# Fitting a nanobody to a Pasteurellaceae outer membrane beta-barrel protein

How can a binder cover a surface where oily side chains lie among acids and bases? Burying hydrocarbon is generally favorable, but taking water away from a charge is costly unless a partner replaces it. The strands and loops of this target, an outer membrane protein beta-barrel domain-containing protein from Pasteurellaceae, pose that problem to a 126-residue nanobody.

Target sequence: MKKLAFATLLGFASTAAFAAPVGQTFTGFGVGLDLTSTKYEHVKRATGVGVVVDYGIDYGNHLVGLVEGKVKLNKSKLLDRNDGAGSYAKVDEKWRANVSYLQGYRVLPDLLPYVKVGYSLTKFSGKDGETTNSGSIQRSVSETKGGFNYGFGAKYAVSSNFEVGAEYLRGRIKFDGESLNSNTFGANATYRF

Starting nanobody: EVQLVESGGGVVQPGGSLRLSCAASGFTVSNYLMYWYRQAAGIERELIASIVRNGSTAYVDSVKGRFTISRDNSENTMYLQMNSLRAEDTGLYYCAKARSSSPFLILIRDLTYMVWGQGTLVTVSS

The two are predicted to dock like this:
Amino acid sequence: MKKLAFATLLGFASTAAFAAPVGQTFTGFGVGLDLTSTKYEHVKRATGVGVVVDYGIDYGNHLVGLVEGKVKLNKSKLLDRNDGAGSYAKVDEKWRANVSYLQGYRVLPDLLPYVKVGYSLTKFSGKDGETTNSGSIQRSVSETKGGFNYGFGAKYAVSSNFEVGAEYLRGRIKFDGESLNSNTFGANATYRF
Amino acid sequence: EVQLVESGGGVVQPGGSLRLSCAASGFTVSNYLMYWYRQAAGIERELIASIVRNGSTAYVDSVKGRFTISRDNSENTMYLQMNSLRAEDTGLYYCAKARSSSPFLILIRDLTYMVWGQGTLVTVSS
């Protein structure tokens, strides 16, 4: 316990002074690209493209922890409904940001399975409208909502500075006493300094 | 129990005014998307006005400038002020409450479970 807490404090204190060690797989500062496929209940599967940054710490005994930040940069269409009778609804995911902790176990020097927990902020926007005998009516809405995510994945070190990864996440976003569930498959490529 | 009770309908001459009321019980009007619908003879109910949680309103083109939707949180009541009434405004007027307090969840989970009042009849004739 003290060794783990002390190593964590030293890791943060030395990050600015000593760039992440080259050649230690999955440890130190990483920057990468992220592709996701997210399925929310009742809506279309959304593809995401984003940037990931993380920092990995070797705890010994093959244990690696990473703190991770992600930002999804593209807008994704979740719903585009038109009934042909003058009613329509459109919903987009405008952006998503995540902060996560990964607890991995280095089963091989180049292979790191892990479990992950995290928190997301997601901005949704929507429009709906209706055309009737009396004319048309339209509304626009936008909400930013937080959610909890958890899952598992693995990282593979292709070289000393380059990793690829894949993961599966389940998420839950809270809306005023109700929740929206999601499943995400993700792939990433990370340059490790 | 969630209930909506409309009142204020009646017979009025063209150009006249009426104010409809929708008294709500079992929920707080300001927390939900609320609607006014109208049903003329031989026509399905049609949306004519809405008010969202933050107070923003929307109207169908034919009533813009003539009808005003509002609410009074202290009386838990929604209103429809109808001015410059025309014969084509004749019909049965319903208030309705969206199932969810989030407009986003309404859009993605289907709107089939609205709560309706019984309606109040408005007749515009000479």

Numbering is sequential along each chain and follows no antibody scheme. Every structure and binding effect here is computed rather than measured. Each mutant is made from, and compared with, the best design so far, called the template.

1. Problem: How does the CDR3 mutant F104I fare against the target, compared with the starting template? Solution: It is predicted to fare far better. Phenylalanine rests against target V91, F124 and F175. Isoleucine gives up V91 but adds target S125, V141 and E143, with a backbone hydrogen bond to E143, while binder D110 gains contact with target R81. A smaller, branched hydrophobe may let the loop settle more closely onto the strands. This mutant becomes the template.

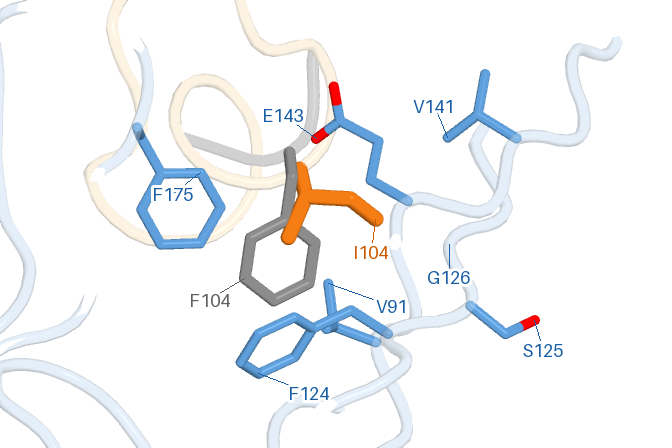
F104I, with the old side chain in gray, the new in orange, and target residues including V91, F124, E143 and F175 in blue. These views use one predicted model apiece and draw its polar contacts as dashes; the discussion ignores those that don't recur across predictions.

2. Problem: Determine whether I104N retains, exceeds or falls short of the template's binding. Solution: It falls far short in the prediction. Isoleucine lies against the nonpolar target residues F124, V141 and F175, whereas the asparagine mutant cannot be placed reliably. A polar amide probably suits this patch poorly. I104 stays.

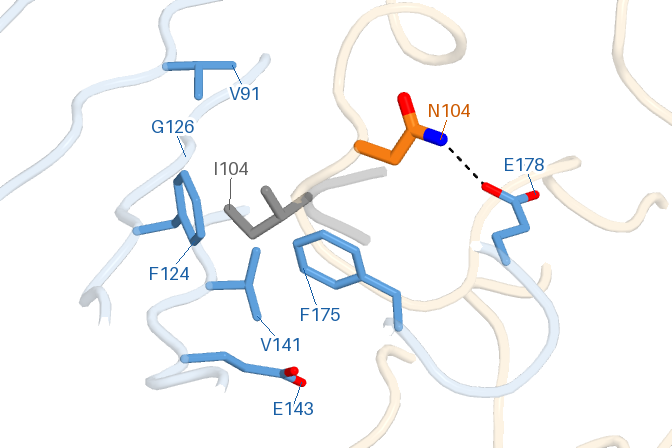
I104N among target V91, F124, V141 and F175.

3. Problem: If built, would the CDR3 mutant P103R beat the template? Solution: Probably not; it is expected to fall short. Arginine keeps proline's contact with target V141 and adds a salt bridge to target D128, but sits near the positive target R139. It also makes a backbone hydrogen bond to target E143 as binder I104 loses its own. Repulsion and loop adjustment may outweigh the new ion pair.

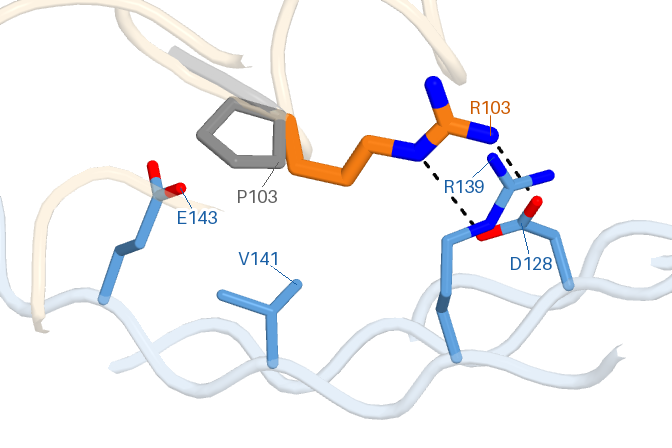
P103R beside target D128, R139, V141 and E143.

4. Problem: How does R53N in CDR2, together with S102Y in CDR3, fare against the template? Solution: The pair is predicted to fare worse. N53 loses arginine's salt bridge to target D176 and only grazes target E143. Y102 spreads over target E143, K145, F175 and D176, exchanging serine's hydrogen bond to E143 for one to K145. Binder I104 also loses its backbone bond to E143. Either substitution could be responsible.

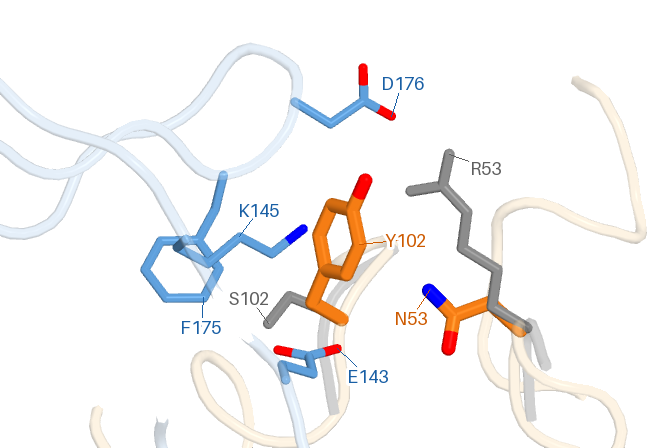
R53N and S102Y with target E143, K145, F175 and D176.

5. Problem: Does Y59F in CDR2, with R109S in CDR3, retain, exceed or fall short of the template's binding? Solution: Its computed binding falls short. Either ring at position 59 merely brushes target S136 and I137. R109, however, forms salt bridges with target E41 and E178 and hydrogen-bonds to the backbone of target S179, while serine scarcely reaches target H42. Losing that network is the likelier cause, though this mutant cannot separate the substitutions.

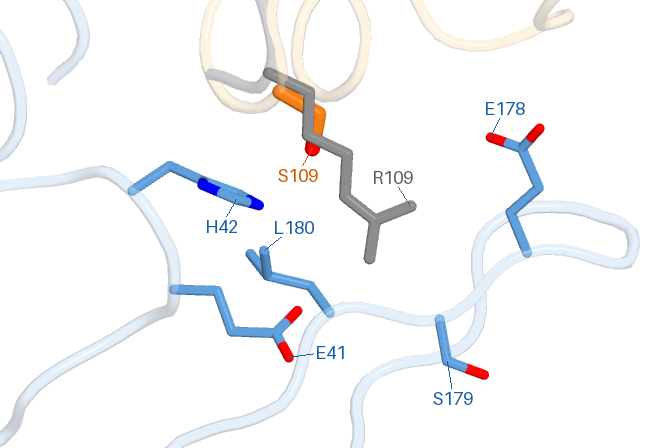
R109S near target E41, H42, E178 and S179.

6. Problem: Would L107F, in CDR3, beat the template? Solution: Probably not; predicted binding is weaker. Phenylalanine keeps leucine's backbone hydrogen bond to target R81 and its contacts with target V91, G126 and D128, adding K127 and V141. Yet binder A58 leaves target R139, and binder I104 loses its backbone bond to target E143. Making room for the ring may disturb the fit elsewhere.

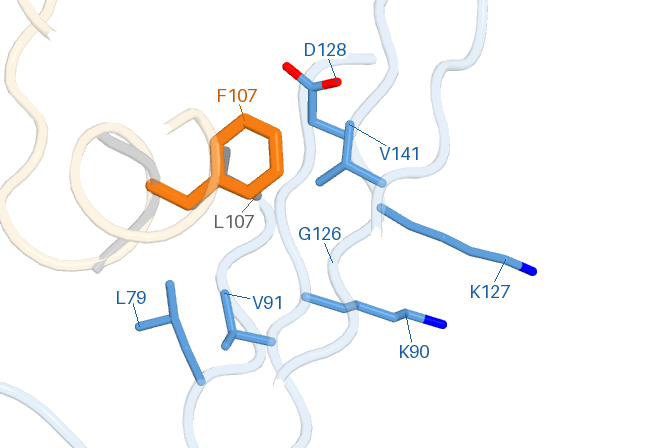
L107F against target V91, G126, K127, D128 and V141.

7. Problem: Describe briefly how S102A compares with the template. Solution: It fares worse in the model. Alanine still touches target F175 but has no hydroxyl to bond with target E143. That hydrogen bond appears to be worth more than the contact binder L105 gains with target L180.

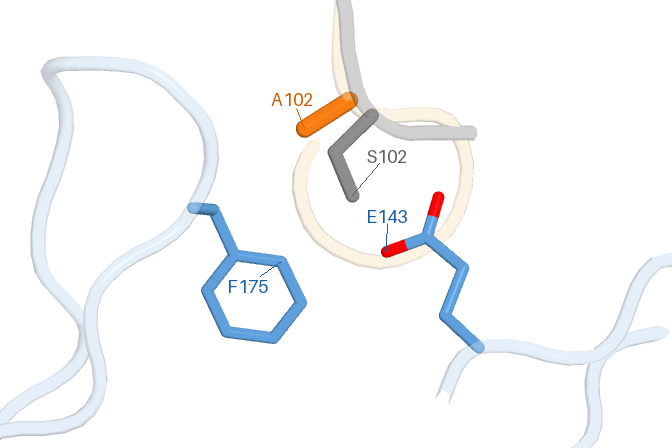
S102A beside target E143 and F175.

8. Problem: Determine whether R53K retains, exceeds or falls short of the template's binding. Solution: It is predicted to roughly retain it. Arginine pairs with target D176 but lies near the positive target K145, and lysine makes no lasting contact. The lost attraction and relieved repulsion may cancel. The template keeps R53.

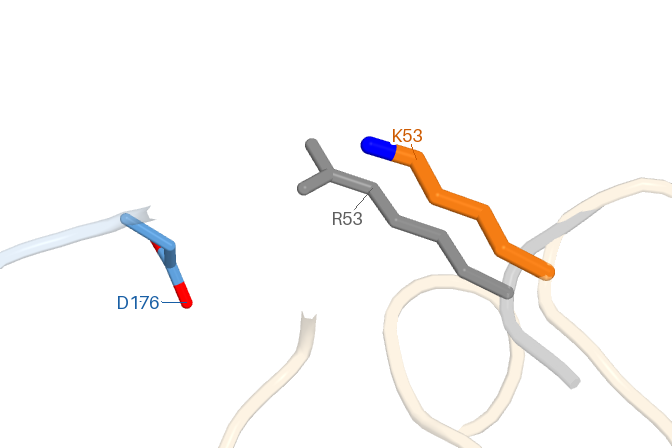
R53K near target D176.

9. Problem: Assuming S102T were built, would it beat the template? Solution: Probably not; it is expected to fall far short. Threonine touches target F175 and D176 but, despite its hydroxyl, loses serine's hydrogen bond to target E143. Its extra methyl may prevent the necessary geometry, although the contacts do not explain why it suffers more than alanine.

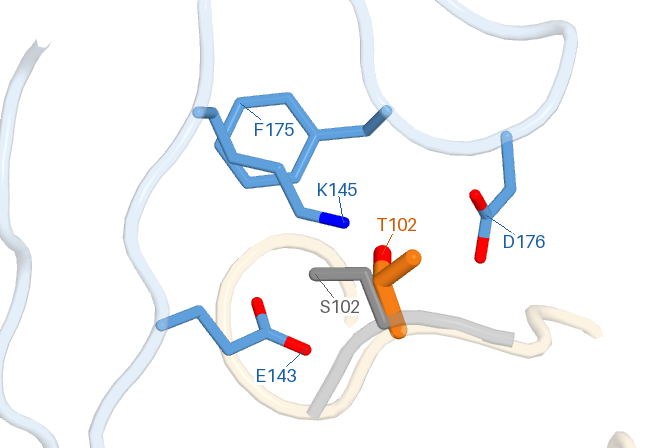
S102T with target E143, K145, F175 and D176.

10. Problem: How do S102R and L105A, both in CDR3, fare together? Solution: They are predicted to fare far worse than the template, and no dependable bound arrangement emerges. The substitutions remove the serine that bonds to target E143 and the leucine that covers target F175 and E178. Crowding by arginine, lost packing at alanine, or both could be to blame.

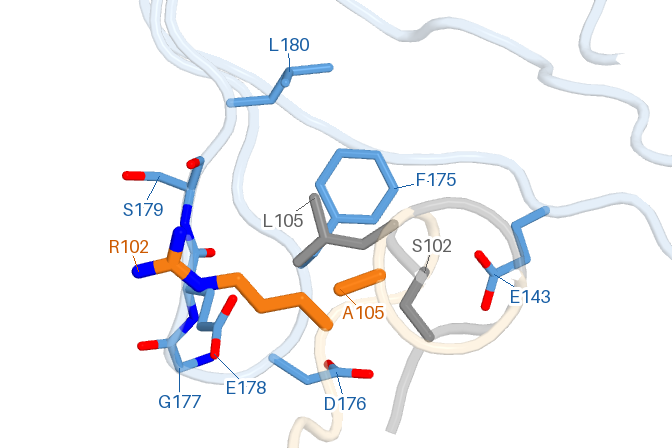
S102R and L105A laid onto the template's pose, near target E143, F175, D176 and E178.

11. Problem: Does I104D retain, exceed or fall short of the template's binding? Solution: Its computed binding falls far short. As with asparagine, the mutant finds no convincing position on the target. Aspartate would bring a negative charge where isoleucine meets oily target F124 and F175 and acidic target E143, so both dehydration and repulsion probably count against it.

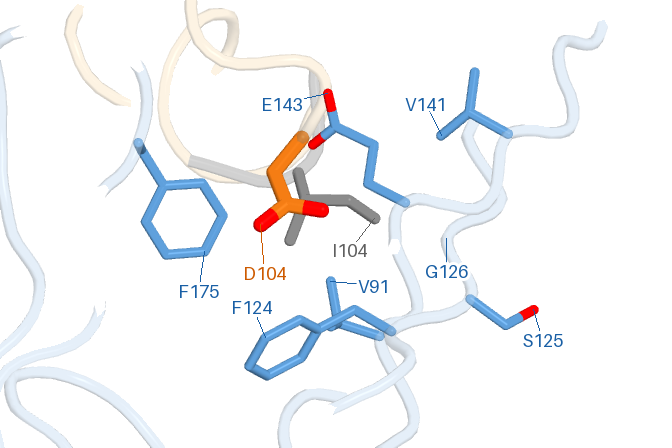
I104D laid onto the template's pose, among target F124, V141, E143 and F175.

12. Problem: If built, would the CDR3 mutant D110N beat the template? Solution: Most likely, yes; predicted binding improves. Aspartate forms a salt bridge with target R81, and asparagine stays against that residue without the ion pair. These contacts do not explain the gain, though a neutral amide may cost less to shield from water. D110N joins F104I in the template.

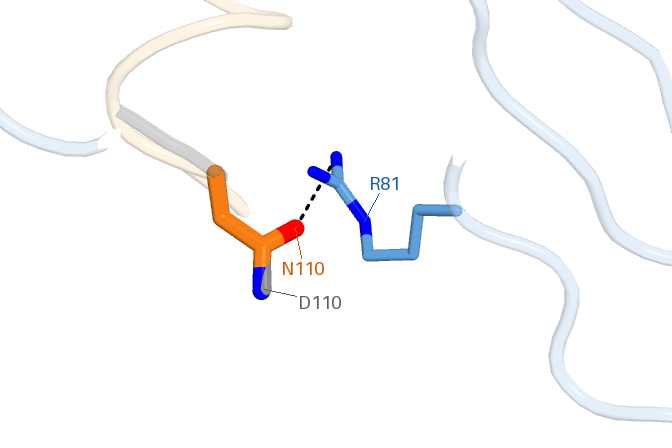
D110N beside target R81.

13. Problem: How does V52Y, in CDR2, fare against the template? Solution: About equally, by prediction. Valine just reaches target V141, whereas tyrosine lies against both V141 and target R139. The added contact brings no clear benefit, so V52 stays.

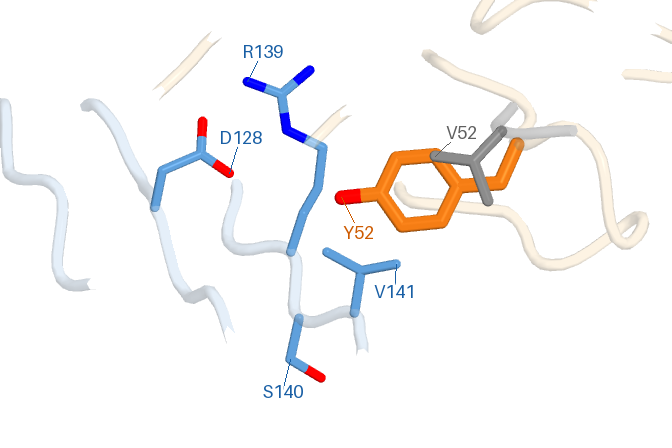
V52Y with target D128, R139, S140 and V141.

14. Problem: Determine whether S101K with P103F, both in CDR3, retains, exceeds or falls short of the template's binding. Solution: It is predicted to exceed it. K101 rests against target D176, where serine makes a hydrogen bond. F103 extends proline's contact with target V141 across target G126, K127, D128 and R139, and makes a backbone hydrogen bond to target E143. Binder S100 gains a hydrogen bond to target E178, while binder I104 leaves V141. An uncharged ring may cover this mixed patch without the repulsion arginine meets, but neither substitution is tested alone. Both enter the template.

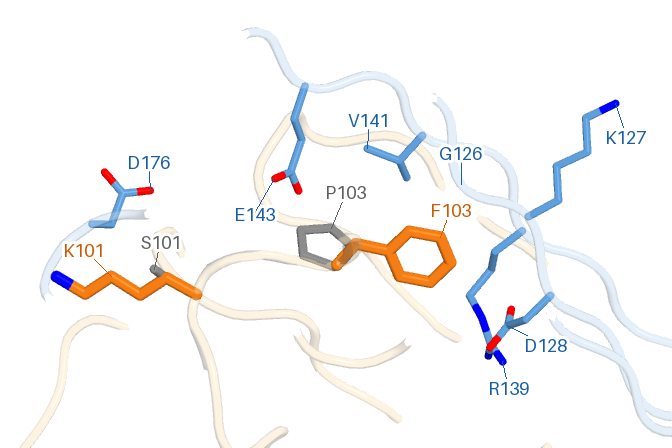
S101K and P103F with target G126, K127, D128, R139, V141 and D176.

15. Problem: Would L107H beat the template? Solution: Probably not; they are expected to be even. Histidine keeps the backbone bond to target R81 and trades leucine's contacts with target V91, G126 and K127 for contact with target A89 and a hydrogen bond to target D128. Binder I104 picks up V91, while binder N110 loses a hydrogen bond to R81. Gains and losses seem to balance, and L107 stays.

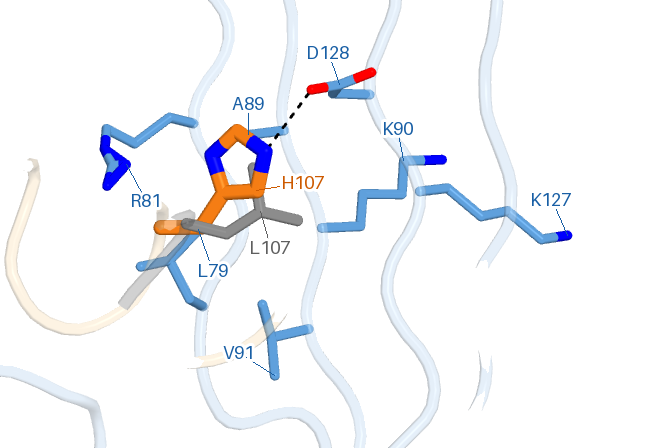
L107H among target R81, A89, V91 and D128.

16. Problem: How does L107Y fare against the template? Solution: It is predicted to fare worse. Tyrosine makes the same local trade as histidine, touching target A89 and bonding to target D128. However, binder E46 and S50 lose hydrogen bonds to the target's S134 backbone and R139 respectively, and binder N110 no longer rests on target R81. As with phenylalanine, the larger ring may unsettle distant contacts.

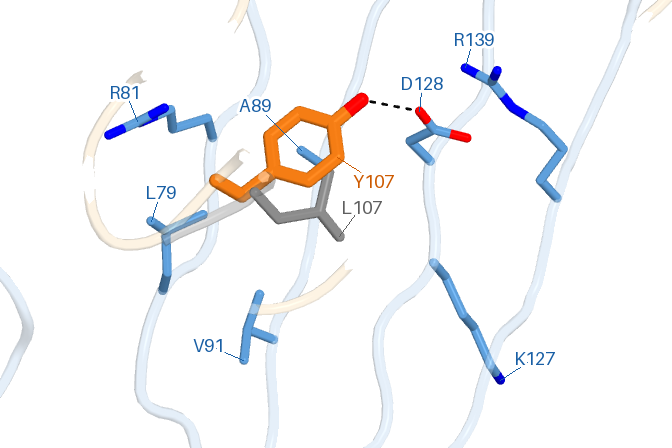
L107Y among target R81, A89, D128 and R139.

17. Problem: Does Y59F alone retain, exceed or fall short of the template's binding? Solution: It roughly retains it in the model. Both rings only skim target S136 and I137, so the hydroxyl seems dispensable. This points to R109S as the costly substitution in mutant 5, although the template has since changed. Y59 stays.

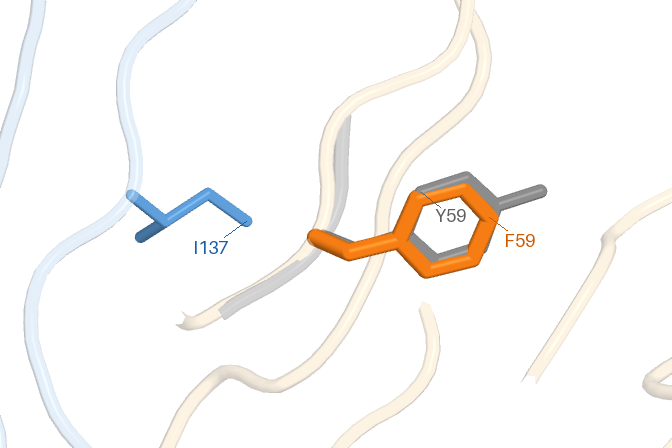
Y59F beside target I137.

The best design carries S101K, P103F, F104I and D110N, all in CDR3. It is predicted to bind far better than the starting nanobody, and its interface is modelled with confidence.

Final nanobody: EVQLVESGGGVVQPGGSLRLSCAASGFTVSNYLMYWYRQAAGIERELIASIVRNGSTAYVDSVKGRFTISRDNSENTMYLQMNSLRAEDTGLYYCAKARSKSFILILIRNLTYMVWGQGTLVTVSS

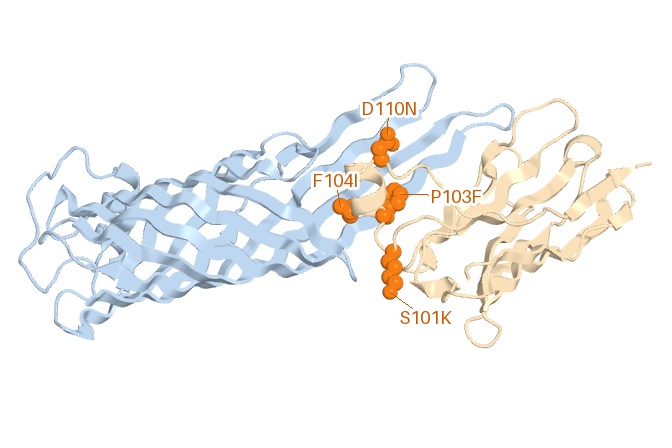
The whole final complex, with the target in pale blue, the binder in pale orange and the side chains that differ from the start as orange spheres.

What does this target want from a binder? The predictions favor a CDR3 that lays nonpolar side chains across the strands. At binder position 104, isoleucine suits the patch around target F124 and F175 far better than phenylalanine does. Leucine or histidine serves at 107, and phenylalanine at 103 is favored in combination with lysine at 101. Binder L105 and I108 extend the nonpolar surface, and framework residues R38, E46 and V60 to S62 hold the target stretch from T132 to S136, though their individual contributions are untested.

Around that core, the predictions favor well-placed polar groups: serine at 102 to bond with target E143, probably arginine at 109 to pair with target E41 and E178, and neutral asparagine over aspartate at 110, beside target R81. Binder positions 52, 53 and 59 tolerate the single substitutions tried. The changes to avoid are asparagine or aspartate at 104, arginine at 103, phenylalanine or tyrosine at 107, and even conservative replacements of S102.